# Side chain by side chain: a minibinder for a TusA family sulfurtransferase

Our target is a sulfurtransferase of the TusA family, from Aeromonadales: METLDARGWRCPMPLLKVKLWLKSAAAGQQLRLTIDDAGSRQDIPNYLANTAQPFQVVEDHDTHLILVLAKSPKE

Our starting design is a minibinder of 92 residues: SNLAKRLAKMIFEVILEVLVFQSVSLVKRMGIKATPKVQEALFKIYKREIEENREGIKKLFREAGVEDSEVQDRLVDAIAKELRKRIRKKFQ

Predicted starting complex, target first:
Amino acid sequence: METLDARGWRCPMPLLKVKLWLKSAAAGQQLRLTIDDAGSRQDIPNYLANTAQPFQVVEDHDTHLILVLAKSPKE
Amino acid sequence: SNLAKRLAKMIFEVILEVLVFQSVSLVKRMGIKATPKVQEALFKIYKREIEENREGIKKLFREAGVEDSEVQDRLVDAIAKELRKRIRKKFQ
Repeated sequence: METLDARGWRCPMPLLKVKLWLKSAAAGQQLRLTIDDAGSRQDIPNYLANTAQPFQVVEDHDTHLILVLAKSPKE
Repeated sequence: SNLAKRLAKMIFEVILEVLVFQSVSLVKRMGIKATPKVQEALFKIYKREIEENREGIKKLFREAGVEDSEVQDRLVDAIAKELRKRIRKKFQ
């Protein structure tokens, strides 16, 4: 499973990377993403939900969020 | 190359899409009407984010095959110039 540690990255960079990954990923591929930017922690789950990309929160810690997202087969 | 141009165009458009999405998200959280005055404020907020992330954005273009730093800077500047129009169109 591919991983991306985006701690220290500020808005808009984490969401930008997620969107670029989604454009190149094959259906069913997964990304484990770590983020700590407050705006990104709000915006990325909202974006994934709005675009029907499956995701799961693995860790929701005071200092970071870890998500596993998947490229939807219906893309 | 044609590949570099296509990837650069994709990066350019994705950045604008993200910034417009975040503009909409901010307006919704604040519970305010997106008047022309609000639209200009949103533009200024996200223009600042572009500038603060200039080197990271340039790295994306470099990785896509845009190797000239001056061309990378012009692409970042072009994103900022286009942003106001995209925000206005979104809230039309």

Let's walk across the site. A target loop carries Arg10, Cys11 and Pro12. A helix follows, mixing hydrophobic Met13, Leu15, Leu16 and Leu20 with Lys17, Lys19 and Lys23. Another helical stretch offers the more polar Gln42, Asp43, Asn46 and Tyr47. The binder's first helix spans both stretches, while its second meets the loop and the hydrophobic residues beyond it.

All the structures here are computed, and every verdict on binding is a prediction drawn from them, with nothing measured. We compare each candidate with the reference, meaning the best design so far, and substitutions are always in the binder.

## Around the target's Pro12 and Lys19

We begin with p.Leu19Glu, in the first helix. By the model's reckoning, this candidate is a far weaker binder than the reference. Leu19 rests against the target's Pro12, and with glutamate there, the binder cannot be placed reliably. A proline ring offers nothing to compensate a charge, so the likely cost is pulling a carboxylate out of water. We keep leucine.

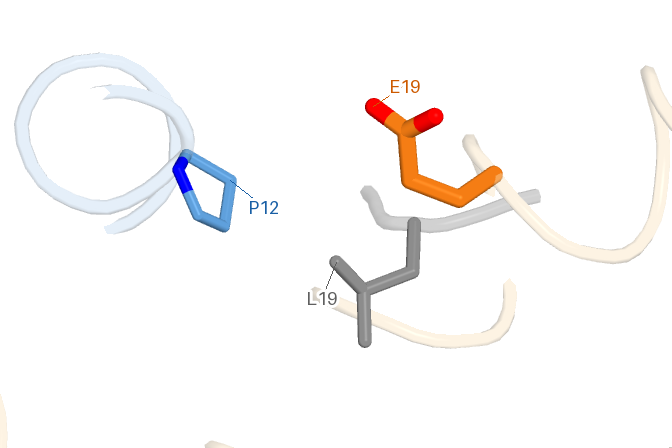
Here is p.Leu19Glu beside target Pro12, with the old side chain gray, the new one orange and the target's residues blue. Only one of the repeated predictions is pictured each time, with dashes for its possible hydrogen bonds; the description keeps to bonds found in a majority of the models.

As for p.Val14Ala, also in the first helix, the prediction is tighter binding. Valine touches the target's Leu16, Lys19, Leu20 and Lys23. Alanine keeps only Lys19, while binder Gln22 gains contact with target Leu15. How can touching less help? Perhaps the branched valine holds the helix slightly off the target, and alanine also favors helix formation. This candidate becomes the reference.

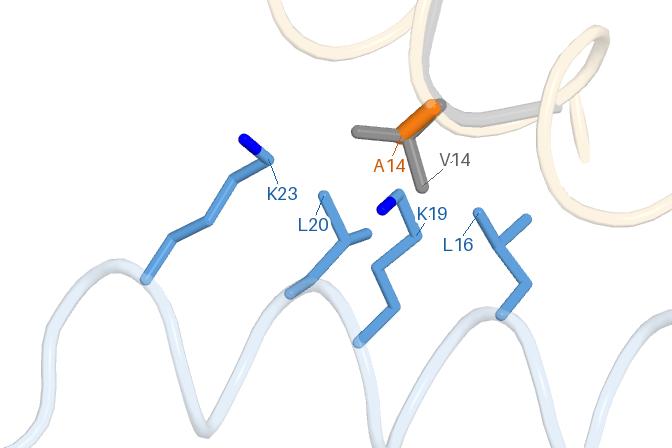
We see p.Val14Ala among target Leu16, Lys19, Leu20 and Lys23.

If we make p.Leu19Phe, binding is expected to suffer badly. The ring still meets target Pro12, as leucine does. However, binder Ser25 loses its hydrogen bond to target Asp43, binder Asn53 loses its bond to the backbone of target Cys11, and binder Gln22 leaves target Leu15. Although Ala14 now reaches target Leu20, the extra bulk appears to unsettle the surrounding interface. Leucine stays.

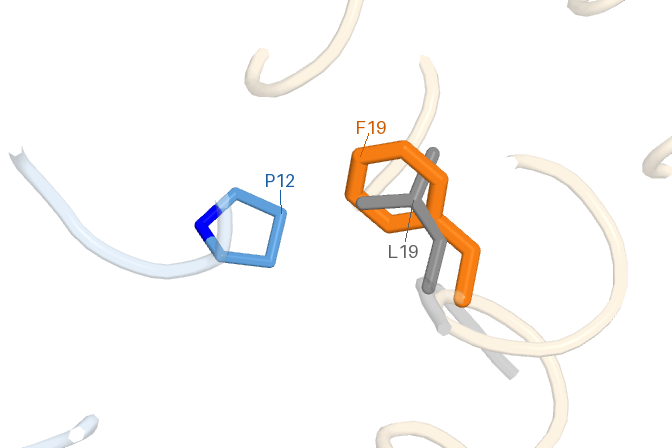
This is p.Leu19Phe next to target Pro12.

Next come p.Tyr46Phe and p.Asn53Tyr, both in the second helix, and the computed outcome is a looser binder. Tyr46 lies against target Cys11, which phenylalanine only grazes. Asn53 hydrogen-bonds to the backbone of that cysteine. Tyrosine bonds to the backbone of target Arg10 instead, keeping contact with Met13 and adding Pro12. Elsewhere, binder Phe21 loses target Asn46, and binder Leu60 loses target Leu16. Either substitution could be responsible, and neither is kept.

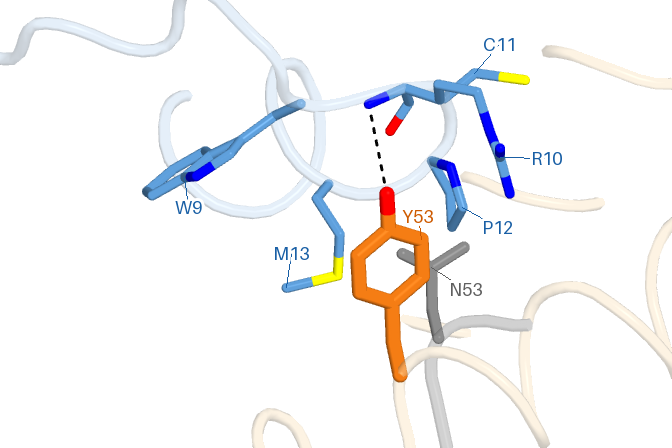
Here p.Asn53Tyr appears with target Trp9, Arg10, Cys11, Pro12 and Met13.

## Along the target's helices

Now take p.Phe21Met, in the first helix. The model judges this variant a much weaker binder than the reference. Phe21 sits among the target's Leu15, Asp43, Asn46 and Tyr47, whereas methionine yields no dependable complex. Both are hydrophobic, so I infer that the broad, rigid shape of the ring matters. We retain phenylalanine.

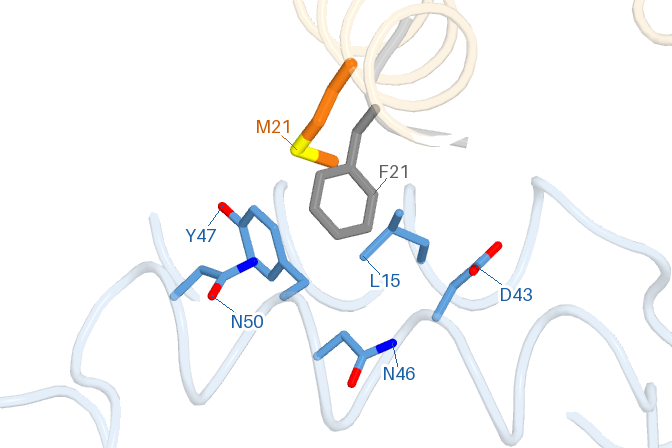
We see p.Phe21Met with target Leu15, Asp43, Asn46, Tyr47 and Asn50.

Turning to p.Ile15Val with p.Val18Tyr, on the same helix, the prediction is far looser binding. In the reference, Ile15 touches target Leu16, and Val18 nestles against target Leu15, Leu16 and Lys19. The candidate has no trustworthy placement. Tyrosine may be too large for the space valine fills, though we cannot separate the two substitutions. Both are dropped.

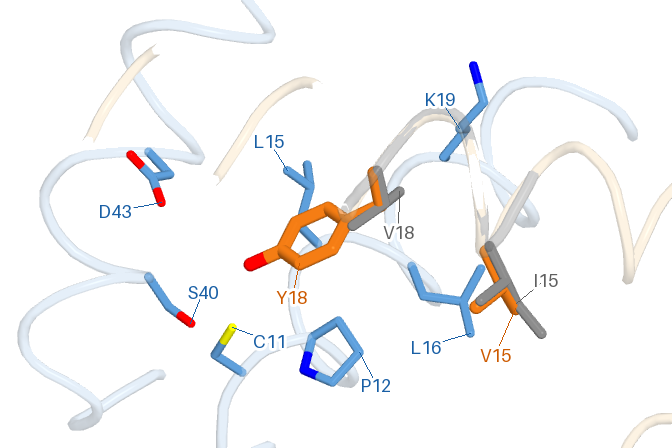
The variant with p.Val18Tyr and p.Ile15Val is laid onto the earlier design's pose, near target residues including Pro12, Leu15, Leu16 and Lys19.

If we combine p.Phe21Leu with p.Leu60Ser, predicted binding is severely compromised. The first removes the ring that lies against target Tyr47 and its neighbors. The second puts a small polar group where the second helix covers target Leu16 and Leu20. The model finds no convincing arrangement, plausibly because both helices give up hydrophobic surface. The reference stands.

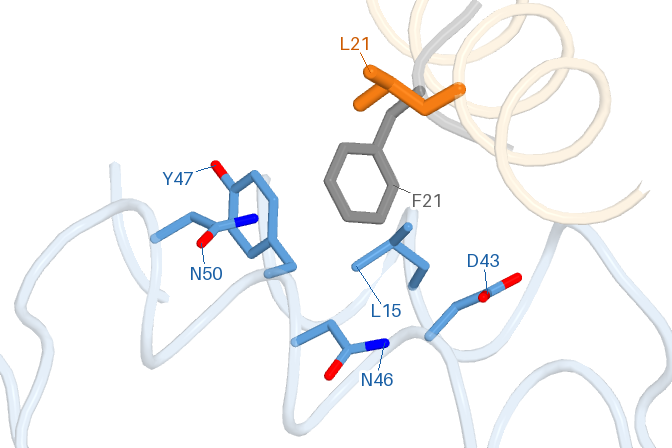
This is p.Phe21Leu among target Leu15, Asp43, Asn46, Tyr47 and Asn50.

For p.Ala14Val with p.Ile32Val, the computed outcome is looser binding. Val14 regains the target's Leu16, Leu20 and Lys23, and binder Leu60 picks up target Met13, but binder Gln22 loses target Leu15. Position 32, in a binder loop, has no lasting target contact with either side chain. Our earlier comparison at position 14 makes that valine the likelier cause. We keep neither change.

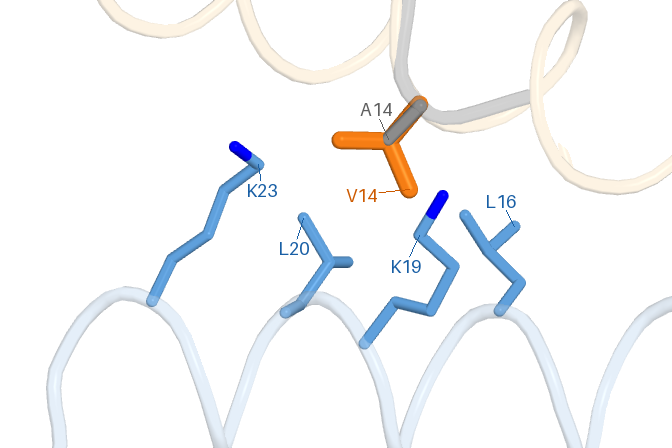
Here is p.Ala14Val with target Leu16, Lys19, Leu20 and Lys23.

One residue along from Ala14, we have p.Ile15Thr. By the model's reckoning, it makes a stronger binder. Threonine touches target Leu16, as isoleucine does. Binder Met10 and Ile11 now reach target Leu20, and binder Gln22 reaches target Pro12. In exchange, binder Gln22 and Ser25 lose their hydrogen bonds to target Asp43, and binder Glu49 loses its salt bridge to target Arg10. The smaller side chain may let the helix settle closer, outweighing those losses. This is our new reference.

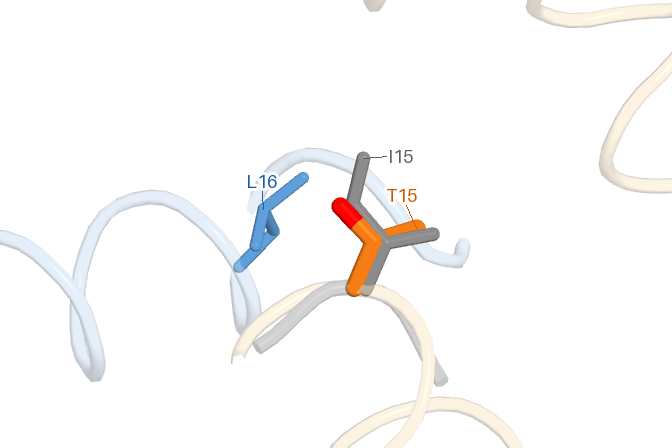
We see p.Ile15Thr beside target Leu16.

With p.Glu52Gln and p.Leu60His, both in the second helix, the candidate is predicted to bind much like the reference. At position 52, a salt bridge to target Arg10 becomes a hydrogen bond. Histidine keeps leucine's contacts with target Leu16 and Leu20, but gives up Met13 and Lys17. The hydrogen bonds to target Asp43 return, while binder Met10 leaves target Leu20 and binder Thr15 leaves target Leu16. Gains and losses may simply cancel, and we carry neither substitution forward.

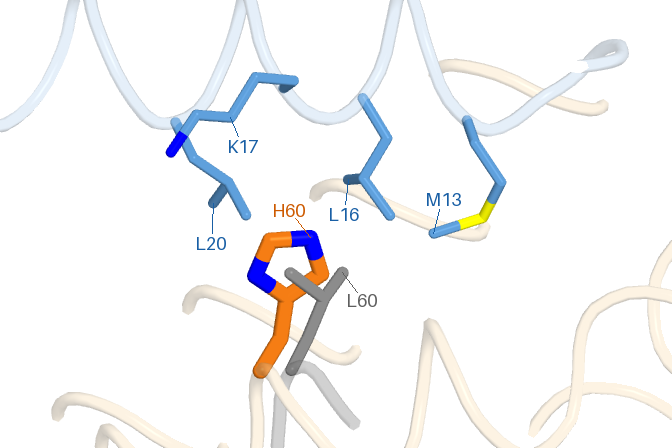
This is p.Leu60His with target Met13, Leu16, Lys17 and Leu20.

If we introduce p.Ala14Arg, the model expects binding to be greatly impaired. Alanine sits against target Lys19, and arginine leaves us without a reliable complex to inspect. Where even valine seems too bulky, a long, positive side chain probably adds both crowding and repulsion from the target's Lys19 and Lys23. Alanine stays.

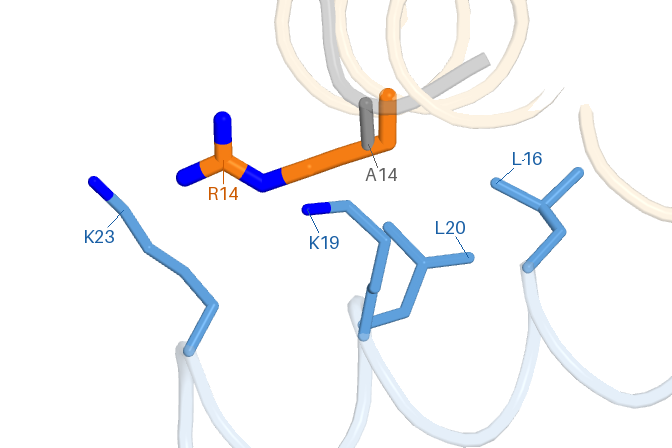
Here p.Ala14Arg appears among target Leu16, Lys19, Leu20 and Lys23.

## The target's loop and the adjoining helix

Now p.Leu19Phe is paired with p.Glu49Asp, and the computed result is a looser binder. Phenylalanine again keeps the contact with target Pro12. In the second helix, Glu49 only brushes target Cys11 and Pro12, and the shorter aspartate makes no persistent contact. Binder Gln22 regains its bond to target Asp43 but leaves Cys11, and binder Asn53 leaves target Pro12. Given its earlier showing alone, the ring is my main suspect. Neither change is kept.

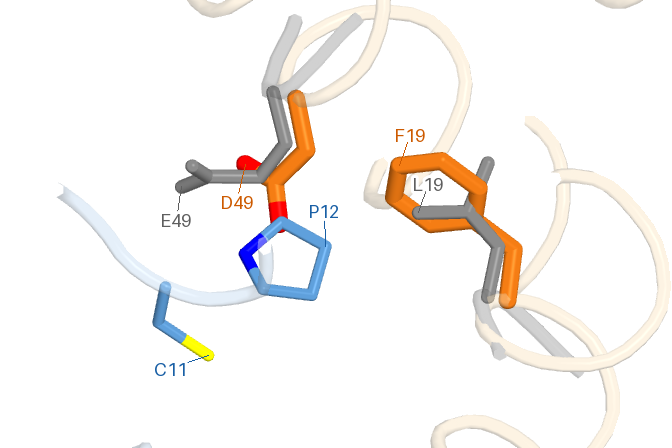
We see p.Leu19Phe and p.Glu49Asp near target Cys11 and Pro12.

Consider p.Met10Leu, in the first helix. As the model has it, this is about as good a binder as the reference. Methionine lies against target Leu20 and Lys23, which leucine scarcely reaches. That suggests these contacts contribute little. We stay with methionine.

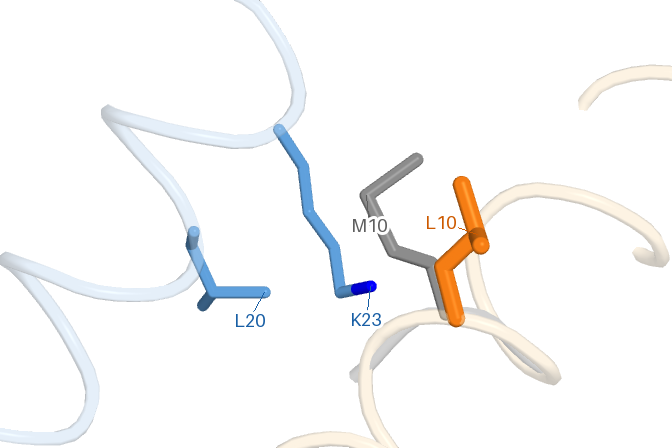
This is p.Met10Leu beside target Leu20 and Lys23.

As for p.Tyr46Arg with p.Gly56Ser, both in the second helix, the prediction is tighter binding. Neither tyrosine nor arginine at position 46 holds a steady target contact here. Glycine hardly reaches target Met13, whereas serine rests against it. Binder Glu49 also gains target Cys11, while binder Arg29 loses its hydrogen bond to target Gln42 and binder Asn53 leaves target Pro12. Serine may fill a small gap and steady the helix, but arginine could help indirectly, so the credit belongs to the pair. Both enter the reference.

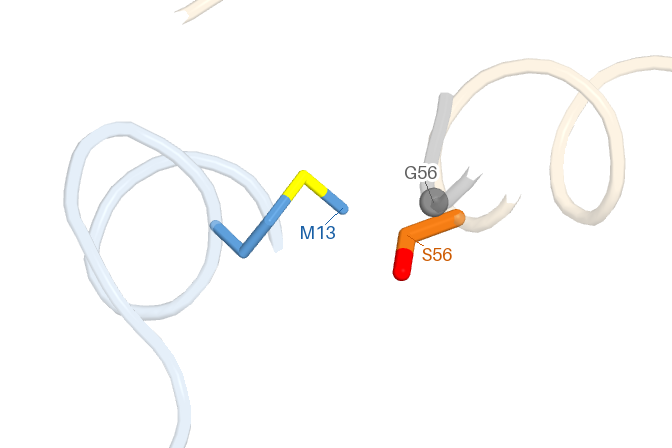
Here is p.Gly56Ser next to target Met13.

If we make p.Glu52Asp, in the same helix, predicted binding is essentially untouched. In this reference, Glu52 has no lasting partner on the target, and aspartate only skims target Arg10. The charge is conserved, and there seems to be little to lose. Glutamate stays.

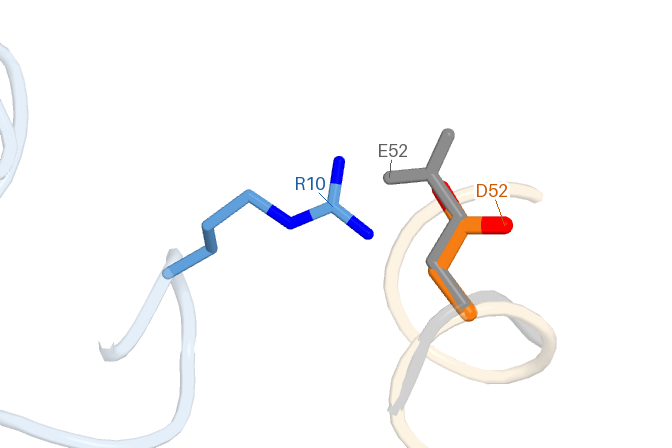
We see p.Glu52Asp near target Arg10.

For p.Glu17Gln, in the first helix, computed binding is on par with the reference. Glutamate forms a salt bridge with target Lys19 and lies along its side chain. Glutamine keeps that packing and offers a hydrogen bond, while binder Ile57 loses contact with target Met13. A neutral polar partner apparently suffices for this lysine. The reference is unchanged.

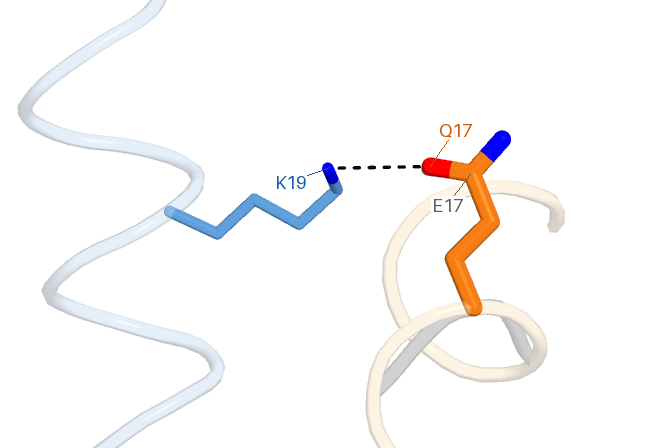
This is p.Glu17Gln beside target Lys19.

## The whole interface

The best design overall carries p.Val14Ala, p.Ile15Thr, p.Tyr46Arg and p.Gly56Ser. It is predicted to bind far better than the start, and its interface is modelled with confidence.

Here is its sequence: SNLAKRLAKMIFEATLEVLVFQSVSLVKRMGIKATPKVQEALFKIRKREIEENRESIKKLFREAGVEDSEVQDRLVDAIAKELRKRIRKKFQ

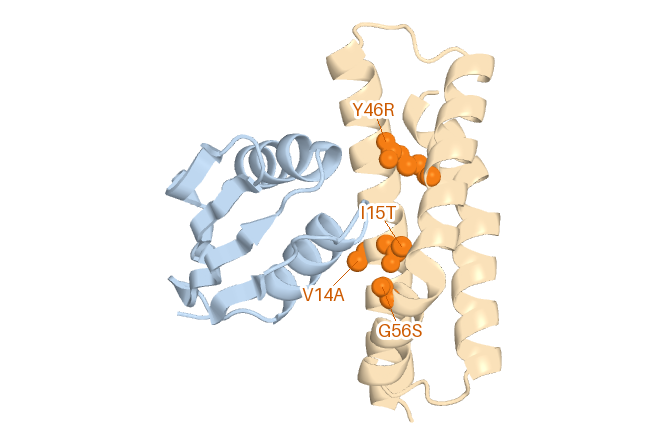
The whole final complex has the target in pale blue and the binder in pale orange, with side chains that differ from the start as orange spheres.

So what does this target want? The predictions favor a closely fitted hydrophobic center on the binder's first helix: an aromatic ring at 21 against target Leu15 and Tyr47, leucine at 19 against target Pro12, and probably a compact valine at 18. Beside these, they favor smaller side chains, with alanine at 14 facing target Lys19 and threonine at 15 facing target Leu16.

On the second helix, the favored design bonds Asn53 to the backbone of target Cys11 and lays Leu60 over target Leu16 and Leu20. It sets Ser56 against target Met13, a choice supported only together with Arg46. Back on the first helix, Arg29 pairs with target Asp43, though no candidate tests that bridge. Binder positions 10, 17 and 52 appear to tolerate conservative changes.

The predictions argue against a negative charge or an aromatic ring at binder position 19, against giving up the ring at 21, and against bulk at 14, especially with a positive charge so near the target's lysines.